# Designing a nanobody against the microcin-D immunity protein

The target is the microcin-D immunity protein from Gammaproteobacteria.

Target sequence: MSKKLIDFARNFIASNIDADEFADPYIAMWKAERNARQLTIDGPDVDEASSSLFCLADSYNPDVRREEYELDDNALRTGVKATLEKFNLLHNV

Starting nanobody, numbered sequentially rather than by an antibody scheme: EVQLVESGGGLVQPGGSLRLSCAASGRTDDTDFMGWFRQAPGKGRELVASIGSLDGPTYYPDSVEGRFTISRDNAKRMVYLQMNSLRAEDTAVYYCAALGLEESDEFKYYWGQGTQVTVSS

The two are predicted to dock like this:
Amino acid sequence: MSKKLIDFARNFIASNIDADEFADPYIAMWKAERNARQLTIDGPDVDEASSSLFCLADSYNPDVRREEYELDDNALRTGVKATLEKFNLLHNV
Amino acid sequence: EVQLVESGGGLVQPGGSLRLSCAASGRTDDTDFMGWFRQAPGKGRELVASIGSLDGPTYYPDSVEGRFTISRDNAKRMVYLQMNSLRAEDTAVYYCAALGLEESDEFKYYWGQGTQVTVSS
């Protein structure tokens, strides 16, 4: 289940999905897995990665008047890629 | 492939209600989620409701929580959005969307053509 969240993030950094199409749906799917207690099924590293991605998605704001702590499209995409790199999840294994 | 057709948009007064319908055809049982996005002029698309595949839960952002309800009739291949207590800021084109996982591990969005909702006194 959490592998779907990682795959969705991979599609986002590959530019197949816009930030507006990624951020809130990621939050929705992440909360669905949390509520079903499925976030830990794929192990602690995937659990930690998916939660880090949730925090990034939650900080995304497409409005040009966004607060300084909020992310635009490029900052979100950069953070997601860095997170996947940190956990060695850029590619399927 | 998935084809989506929205209906039910229109003009309504503040505080009013509308029910949007989305008729799905094609391979809808492969989608990971279905939902409704809206787009006001000059803005990006905003998710307003989603419902997960099979027995998945619903999700709503804070802006519509308690006012909008998504539901699904799998036998009729329909997804509905009940919108209550409508406000001027809900004015937008509403799109039905499905997110499916292709065999190549690529996610693909399928979009309807959109239906206009206008909330105005």
């Amino acid at each position: 289940m959490s592998k779907k969240l990682i795959d969705f993030a991979r599609n986002f950094i590959a530019s197949n999905i816009d930030a507006d199409e990624f951020a809130d749906p990621y939050i929705a799917m992440w909360k669905a897995e949390r509520n079903a207690r499925q976030l830990t099924i794929d192990g602690p590293d995937v659990d930690e990665a998916s939660s880090s991605l949730f925090c990034l998605a939650d900080s995304y704001n497409p409005d040009v008047r966004r607060e300084e702590y909020e992310l635009d499209d490029n900052a979100l995409r950069t953070g997601v890629k860095a997170t996947l790199e940190k956990f060695n999840l850029l590619h399927n294994v | 492939e998935v084809q989506l057709v929205e209906s039910g948009g229109g003009l309504v007064q503040p505080g009013g209600s509308l029910r949007l319908s989305c008729a799905a055809s094609g391979r809808t049982d492969d989608t990971d989620f279905m939902g409704w996005f809206r787009q006001a002029p000059g803005k990006g698309r905003e998710l307003v409701a989603s419902i997960g595949s099979l027995d998945g839960p619903t999700y709503y952002p804070d802006s519509v929580e308690g006012r909008f309800t998504i539901s699904r009739d799998n036998a009729k291949r329909m997804v509905y959005l009940q919108m209550n207590s409508l406000r001027a800021e809900d004015t937008a084109v509403y799109y039905c969307a499905a997110l499916g996982l292709e065999e190549s591990d690529e996610f693909k969005y399928y979009w309807g053509q959109g239906t206009q909702v206008t909330v105005s006194s």

Every structure here is a prediction, and every binding outcome is inferred from those structures rather than measured.

## CDR1 and CDR3 at the target's helices

Problem: The starting nanobody is the current lead. What happens when its CDR1 residue Phe33 is changed to Ala?

Solution: The predicted effect is strongly negative. Phe33 rests against the target's Pro25, a nonpolar contact well suited to an aromatic ring. The mutant cannot be placed reliably on the target, probably because alanine's methyl group is too short to cover that proline.

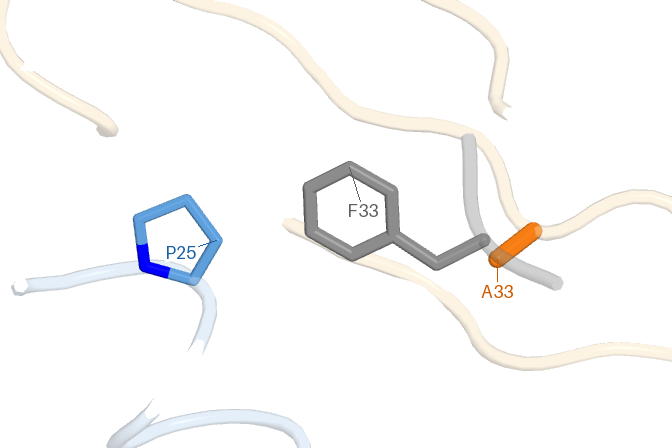
Phe33 to Ala near the target's Pro25, with the old side chain in gray, the new one in orange and target residues in blue. Only one of the repeated predictions is pictured each time, with dashes for its possible hydrogen bonds; only those that persist from model to model count as bonds in the text.

Problem: How does the nanobody respond to Phe107 to Asn in CDR3?

Solution: This edit is predicted to diminish binding sharply. Phe107 lies against the target's Asp7, Phe8 and Asn11, and its backbone hydrogen-bonds to Asn11. No dependable binding position emerges with asparagine, which suggests that a small polar amide cannot replace the ring's broad surface.

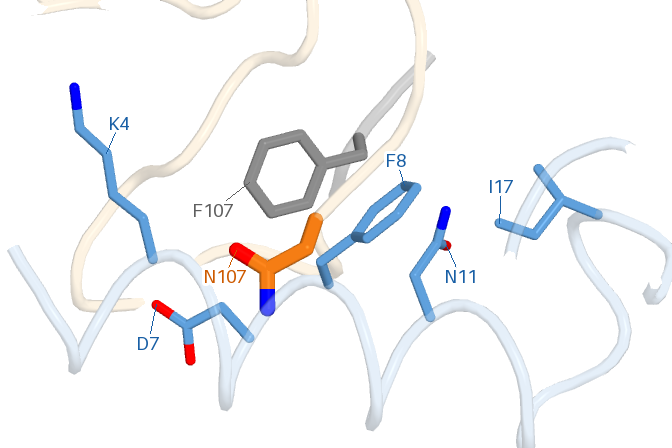
Phe107 to Asn beside the target's Lys4, Asp7, Phe8, Asn11 and Ile17.

Problem: What comes of pairing Thr31 to Ile in CDR1 with Glu103 to Asp in CDR3?

Solution: The pair is predicted to boost binding, and the mutant becomes the current lead. Neither position touches the target consistently, before or after, and the nanobody's framework Arg45 even loses its salt bridge to the target's Glu21. The contacts do not explain the gain, and neither edit can be credited alone.

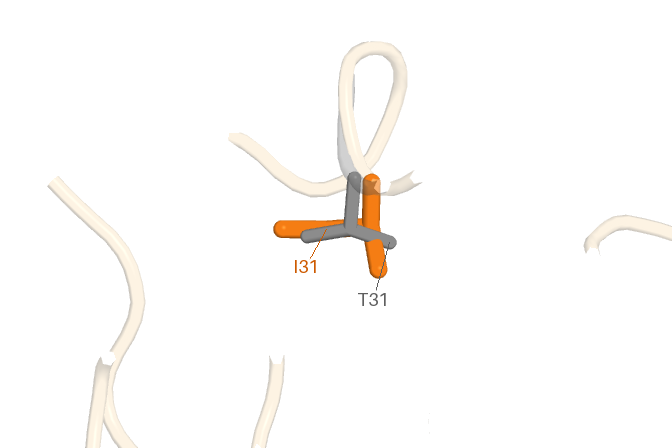
Thr31 to Ile, with no target residue close enough to be drawn.

## CDR2 and the hydrophobic residues of CDR3

Problem: With Ile31 and Asp103 carried forward, what do Ser50 to Lys in CDR2 and Phe107 to Tyr do?

Solution: Their predicted effect is negative, and large. In the current lead, Ser50 only grazes the target's Ala28, while Phe107 meets the target's Lys4 as well as Asp7, Phe8 and Asn11. The mutant's placement is uncertain. Tyrosine keeps the ring, so a long, charged lysine crowding Ala28 is the likelier cause, though this pair cannot establish that.

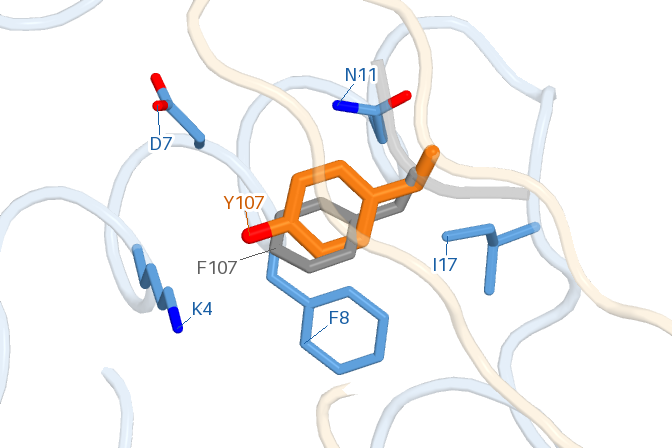
Phe107 to Tyr among the target's Lys4, Asp7, Phe8 and Asn11.

Problem: Suppose Tyr59 to Asp in CDR2 is combined with Leu99 to Ala and Phe107 to Arg in CDR3. What follows?

Solution: Predicted binding diminishes greatly. Tyr59 covers the target's Ile27 and Ala28, while Leu99 and Phe107 both touch its Phe8. The mutant has no convincing docked arrangement. Each edit trades nonpolar surface for a charge or a much smaller group, so any of them could contribute.

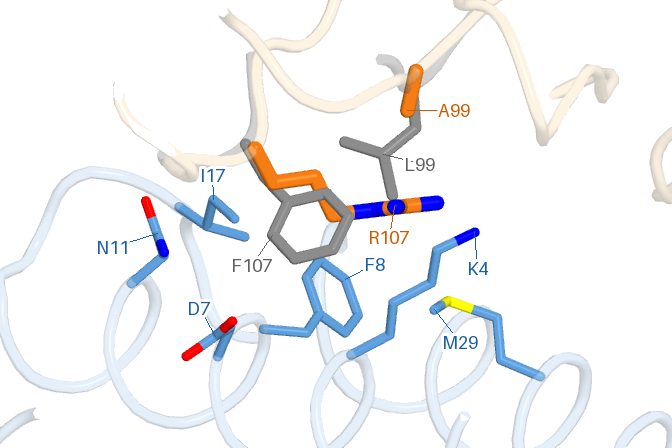
Phe107 to Arg and Leu99 to Ala near the target's Asp7, Phe8, Asn11 and Met29.

Problem: What is the effect of Tyr109 to Asp, toward the end of CDR3?

Solution: It is predicted to be strongly negative. Tyr109 leans on the target's Ile17 and Glu21 and hydrogen-bonds to the Glu21 backbone. With aspartate, the modelled complex becomes unreliable. The short side chain probably cannot reach the same partners, and it brings negative charge toward an acidic residue.

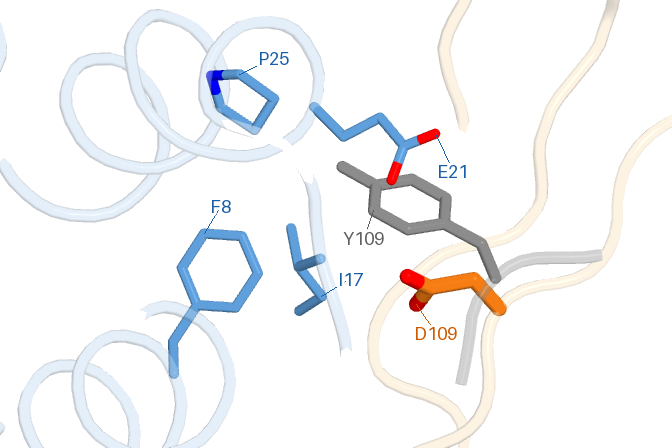
Tyr109 to Asp near the target's Phe8, Ile17, Glu21 and Pro25.

Problem: How does a mutant with Pro57 to Ile in CDR2, Leu99 to Gln and Phe107 to Gln fare?

Solution: Together these edits are predicted to diminish binding severely. Pro57 sits against the target's Ala32, and the other two residues contact its Phe8. The mutant finds no clear position on the target. Polar amides may suit Phe8 poorly, and losing proline may loosen CDR2, but the effects cannot be separated.

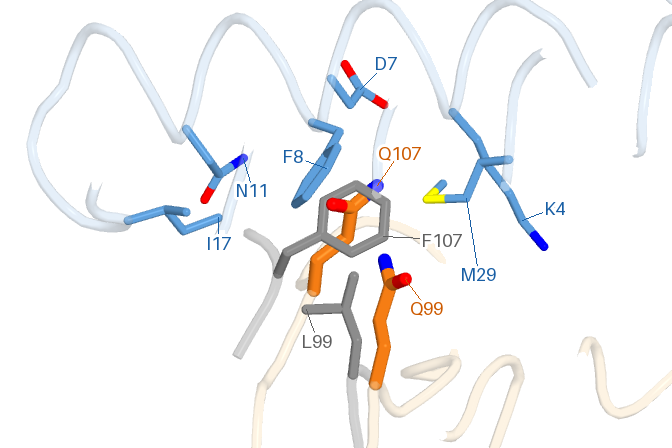
Phe107 to Gln and Leu99 to Gln near the target's Asp7, Phe8, Asn11 and Met29.

## The loops facing Pro25, Glu21 and the target's first helix

Problem: What results from Phe33 to Val together with Tyr109 to Asn?

Solution: The predicted effect is heavily negative. The original rings cover the target's Pro25 and its Ile17 and Glu21, respectively, and no trustworthy complex is modelled without them. Valine is hydrophobic and asparagine can hydrogen-bond, but either may be too short to do the job of the residue it replaces.

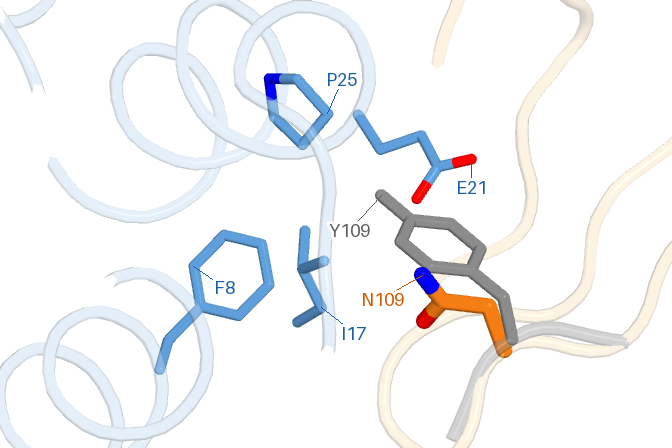
Tyr109 to Asn facing the target's Ile17, Glu21 and Pro25.

Problem: What happens with Thr28 to Ile in CDR1, plus Ser104 to Pro and Asp105 to His in CDR3?

Solution: The predicted effect is positive, and this mutant takes over as the current lead. Positions 28 and 104 make no lasting target contact in either design. Asp105 forms a salt bridge with the target's Lys3, but also sits near the like charge of its Asp7.

His105 gives up that bridge and instead hydrogen-bonds to Asp7, resting against the target's Asp7 and Asn92. The hydrogen bond to Asn92 and the backbone bond to Asn11 remain. Relief of repulsion is a plausible explanation, and proline may stiffen the loop, but no edit is tested alone.

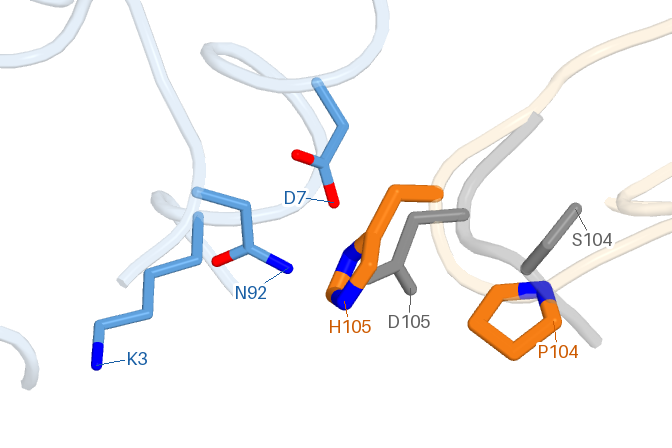
Asp105 to His and Ser104 to Pro near the target's Lys3, Asp7 and Asn92.

Problem: The current lead now also carries Ile28, Pro104 and His105. How does Leu99 to Pro affect it?

Solution: Proline is predicted to diminish binding by a wide margin. Leu99 reaches the target's Phe8, whereas the mutant lacks a credible bound position. Proline is nonpolar too, but it extends less far and restricts the backbone, either of which could disturb this contact.

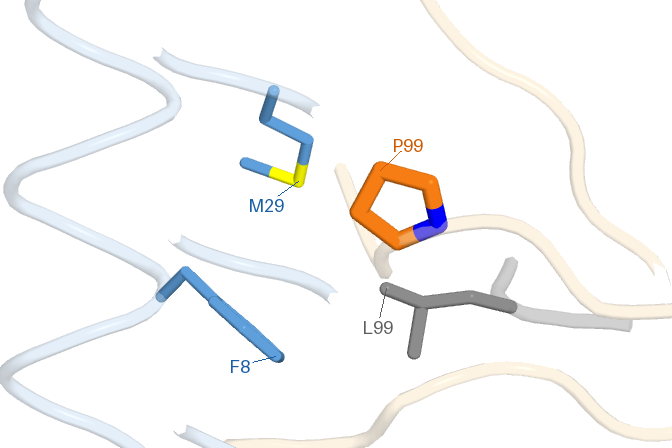
Leu99 to Pro near the target's Phe8 and Met29.

Problem: What about Leu99 to Asn, Glu106 to Pro and Phe107 to Ile, all in CDR3?

Solution: This combination has a large negative predicted effect. Leu99 and Phe107 share the target's Phe8, while Glu106 only brushes its Asn11 and Asn16. The mutant's position is left unresolved. Added polarity, a constrained backbone and the missing ring are all possible causes.

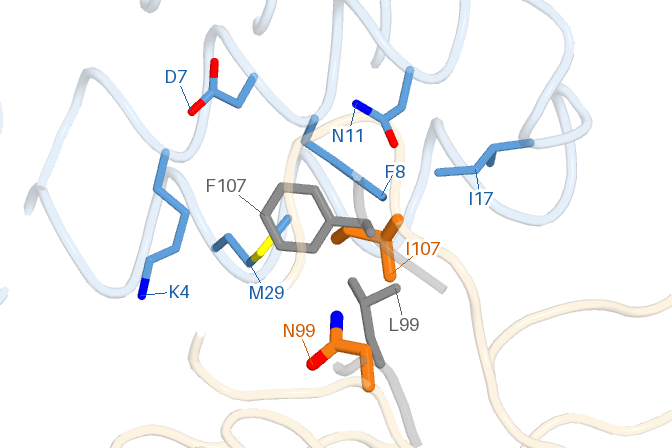
Phe107 to Ile and Leu99 to Asn near the target's Asp7, Phe8, Asn11 and Met29.

Problem: Back in CDR1, what does Phe33 to Met do?

Solution: Methionine is predicted to boost binding, making this mutant the current lead. Phe33 by now touches the target's Met29 as well as Pro25, while Met33 keeps only Pro25, so added contacts do not explain the gain. A long, flexible, nonpolar chain may fit the proline more comfortably than a rigid ring, while keeping the reach that alanine lacks.

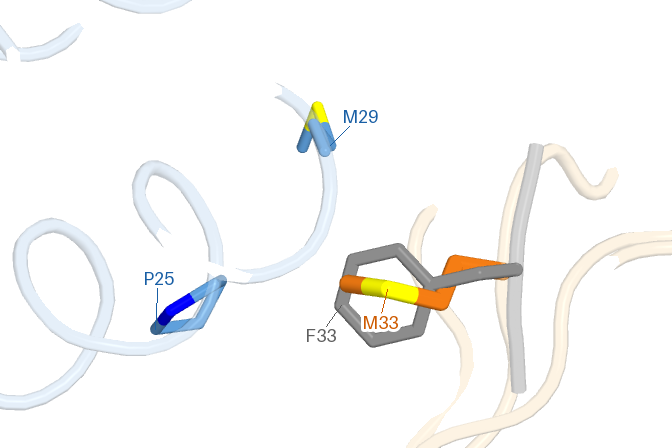
Phe33 to Met beside the target's Pro25 and Met29.

## The surface from Phe8 to Ala32

Problem: With Met33 retained, what is the result of Leu99 to Glu and Tyr109 to Ala?

Solution: The edits are predicted to diminish binding markedly. Leu99 supplies nonpolar contact with the target's Phe8, and Tyr109 with its Ile17 and Glu21. The mutant cannot be docked with any certainty. Glutamate would put a charge beside a hydrophobic ring, and alanine removes most of the side chain at 109, so both may matter.

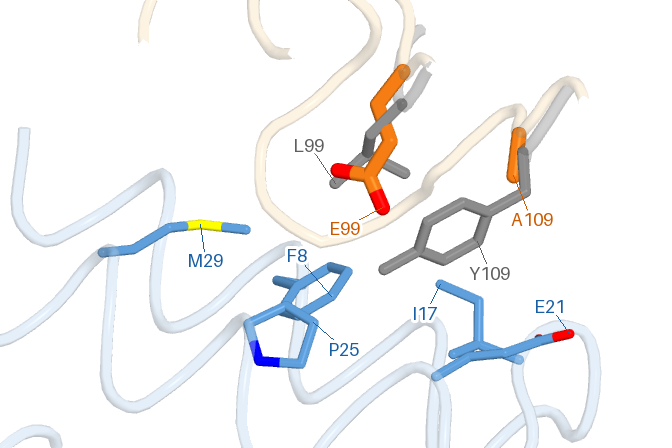
Tyr109 to Ala and Leu99 to Glu near the target's Phe8, Ile17, Glu21 and Pro25.

Problem: How do Ser50 to His, Pro57 to Ser and Tyr109 to Asp act together?

Solution: Their predicted effect is sharply negative. The original residues lie by the target's Ala28, Ala32, and Ile17 and Glu21, respectively, and the mutant yields no reliable complex. Asp109 alone has a similar effect on an earlier lead, so this says little about the CDR2 edits.

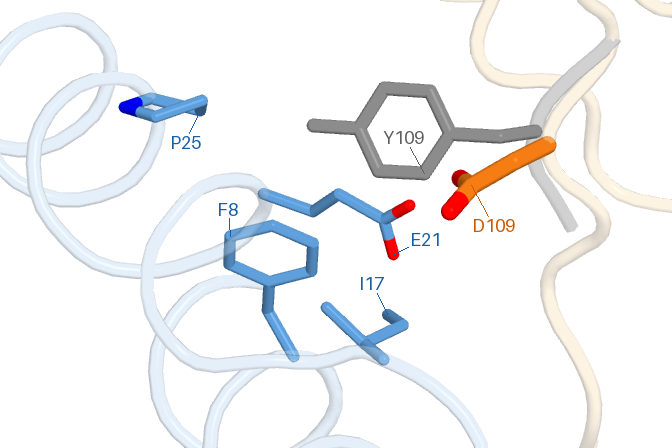
Tyr109 to Asp beside the target's Ile17, Glu21 and Pro25.

Problem: What follows from Met33 to Ile, Pro57 to Gly and Leu99 to Pro?

Solution: A steep fall in binding is predicted. The current lead uses these positions to touch the target's Pro25, Ala32 and Phe8, and the mutant has no well-defined placement. Pro99 could be enough to explain this, given its earlier result alone, which leaves the roles of Ile33 and Gly57 open.

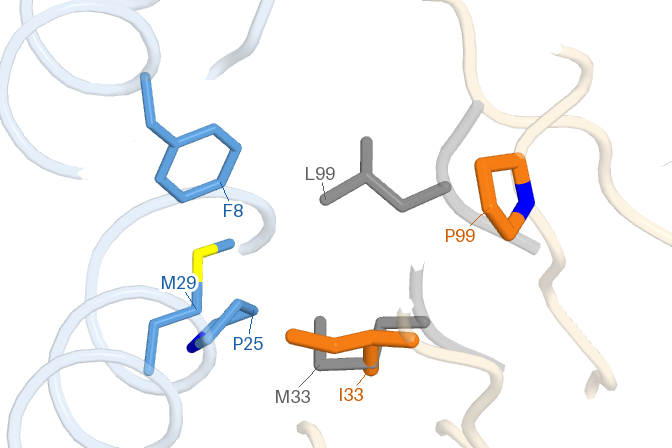
Met33 to Ile and Leu99 to Pro near the target's Phe8, Pro25 and Met29.

Problem: How does Leu99 to Ile fare on its own?

Solution: Even this conservative edit is predicted to diminish binding greatly. Leucine's contact with the target's Phe8 gives way to an uncertain complex. Isoleucine has the same size and similar hydrophobicity but branches closer to the backbone, suggesting that shape matters here.

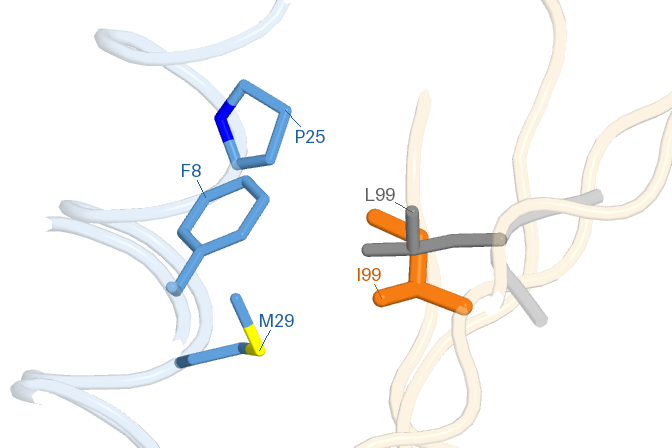
Leu99 to Ile near the target's Phe8, Pro25 and Met29.

## The aromatic pair in CDR3

Problem: What do Phe107 to Tyr and Tyr109 to Lys do in combination?

Solution: The predicted effect is strongly negative. The original rings span the target from Lys4 and Phe8 across to Ile17 and Glu21, and the mutant settles into no dependable position. Lysine might in principle pair with Glu21, but it lacks tyrosine's flat surface. This mutant alone cannot show which edit is responsible.

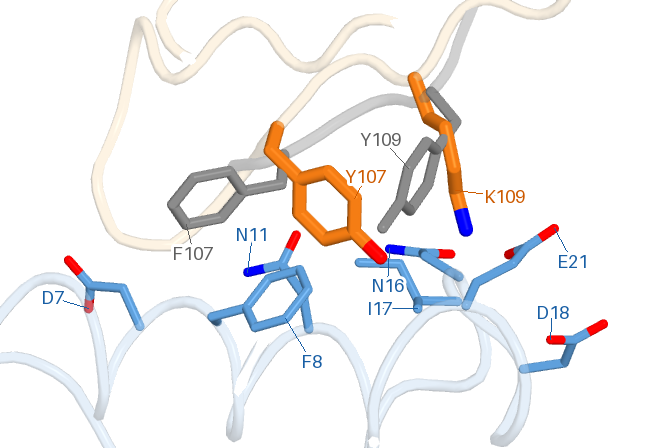
Phe107 to Tyr and Tyr109 to Lys near the target's Phe8, Asn11, Ile17 and Glu21.

Problem: What does Phe107 to Tyr do by itself?

Solution: The predicted effect is about neutral, and the current lead keeps Phe107. Tyr107 preserves the contacts with the target's Asp7, Phe8 and Asn11, including the backbone hydrogen bond. It loses the target's Lys4, while the nanobody's framework Phe37 gains contact with the target's Glu21. Either ring seems acceptable, pointing to Lys109 and, less directly, Lys50 as the trouble in the earlier pairs.

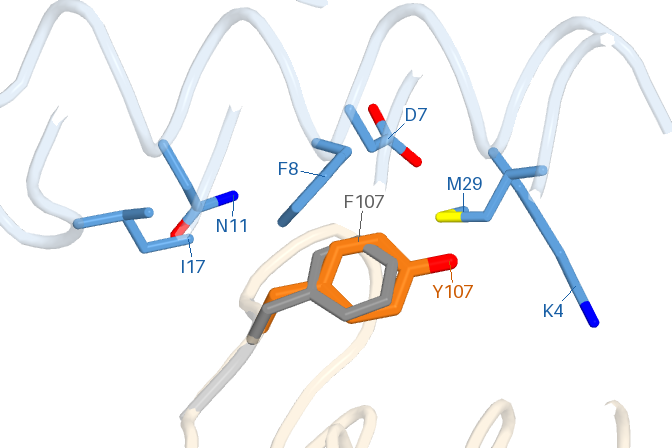
Phe107 to Tyr beside the target's Lys4, Asp7, Phe8, Asn11 and Ile17.

Problem: What does Tyr109 to Asp do now that the current lead has His105 and Met33?

Solution: Once more it is predicted to diminish binding severely. Tyr109 still contacts the target's Ile17 and Glu21 and bonds to the Glu21 backbone, and the mutant again cannot be placed reliably. The gains elsewhere apparently do not make up for losing this ring.

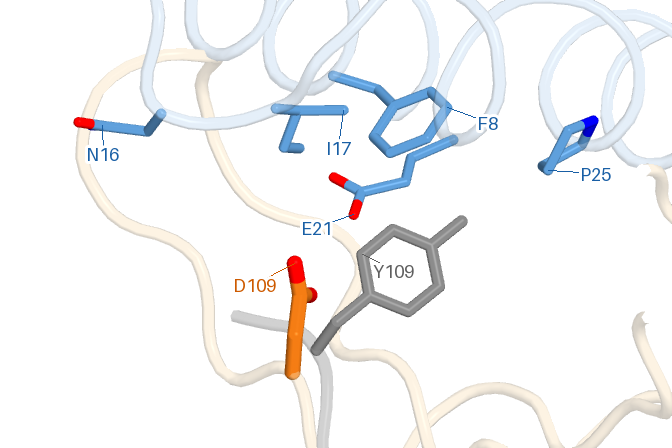
Tyr109 to Asp near the target's Asn16, Ile17, Glu21 and Pro25.

## The whole interface

The best design overall is the current lead, which carries Thr28 to Ile, Thr31 to Ile, Phe33 to Met, Glu103 to Asp, Ser104 to Pro and Asp105 to His. It is predicted to bind far better than the start, although its modelled interface is only moderately certain.

Final sequence: EVQLVESGGGLVQPGGSLRLSCAASGRIDDIDMMGWFRQAPGKGRELVASIGSLDGPTYYPDSVEGRFTISRDNAKRMVYLQMNSLRAEDTAVYYCAALGLEDPHEFKYYWGQGTQVTVSS

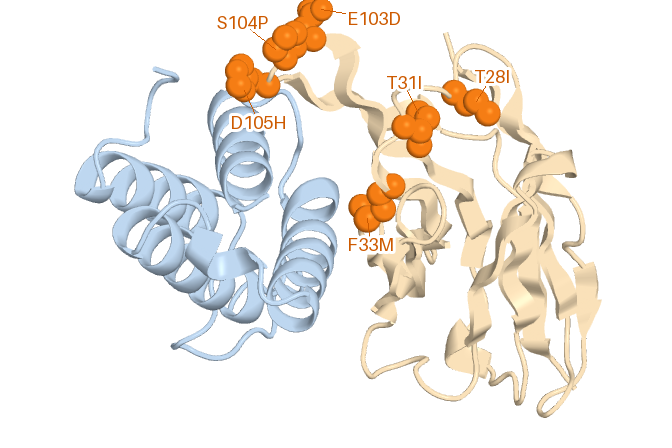
The final complex, with the target in pale blue, the nanobody in pale orange and side chains that differ from the start as orange spheres.

The predictions favor a nanobody that covers the target's Phe8, Ile17, Glu21 and Pro25 with well-fitted, largely nonpolar side chains. At the target's Phe8, they favor leucine at nanobody position 99, where even isoleucine fares poorly, and phenylalanine or tyrosine at 107. Tyrosine at 109 suits the target's Ile17 and Glu21. Position 33 appears to need nonpolar reach toward the target's Pro25, with methionine preferred to phenylalanine.

Histidine at 105 looks suited to the target's Asp7, though it arrives with other edits. The nanobody's Pro57 and Tyr59 cover the target's Ala32, Ile27 and Ala28, but neither is edited alone. Its Asp32 forms a salt bridge with the target's Lys4, and framework residues Leu47 and Trp111 add contact around the target's Asp24, Pro25 and Glu21, all without being tested.

The predictions argue against alanine at 33, reshaping Leu99, a small polar residue at 107 and a charge in place of Tyr109. More tentatively, they also disfavor a bulky residue at 50.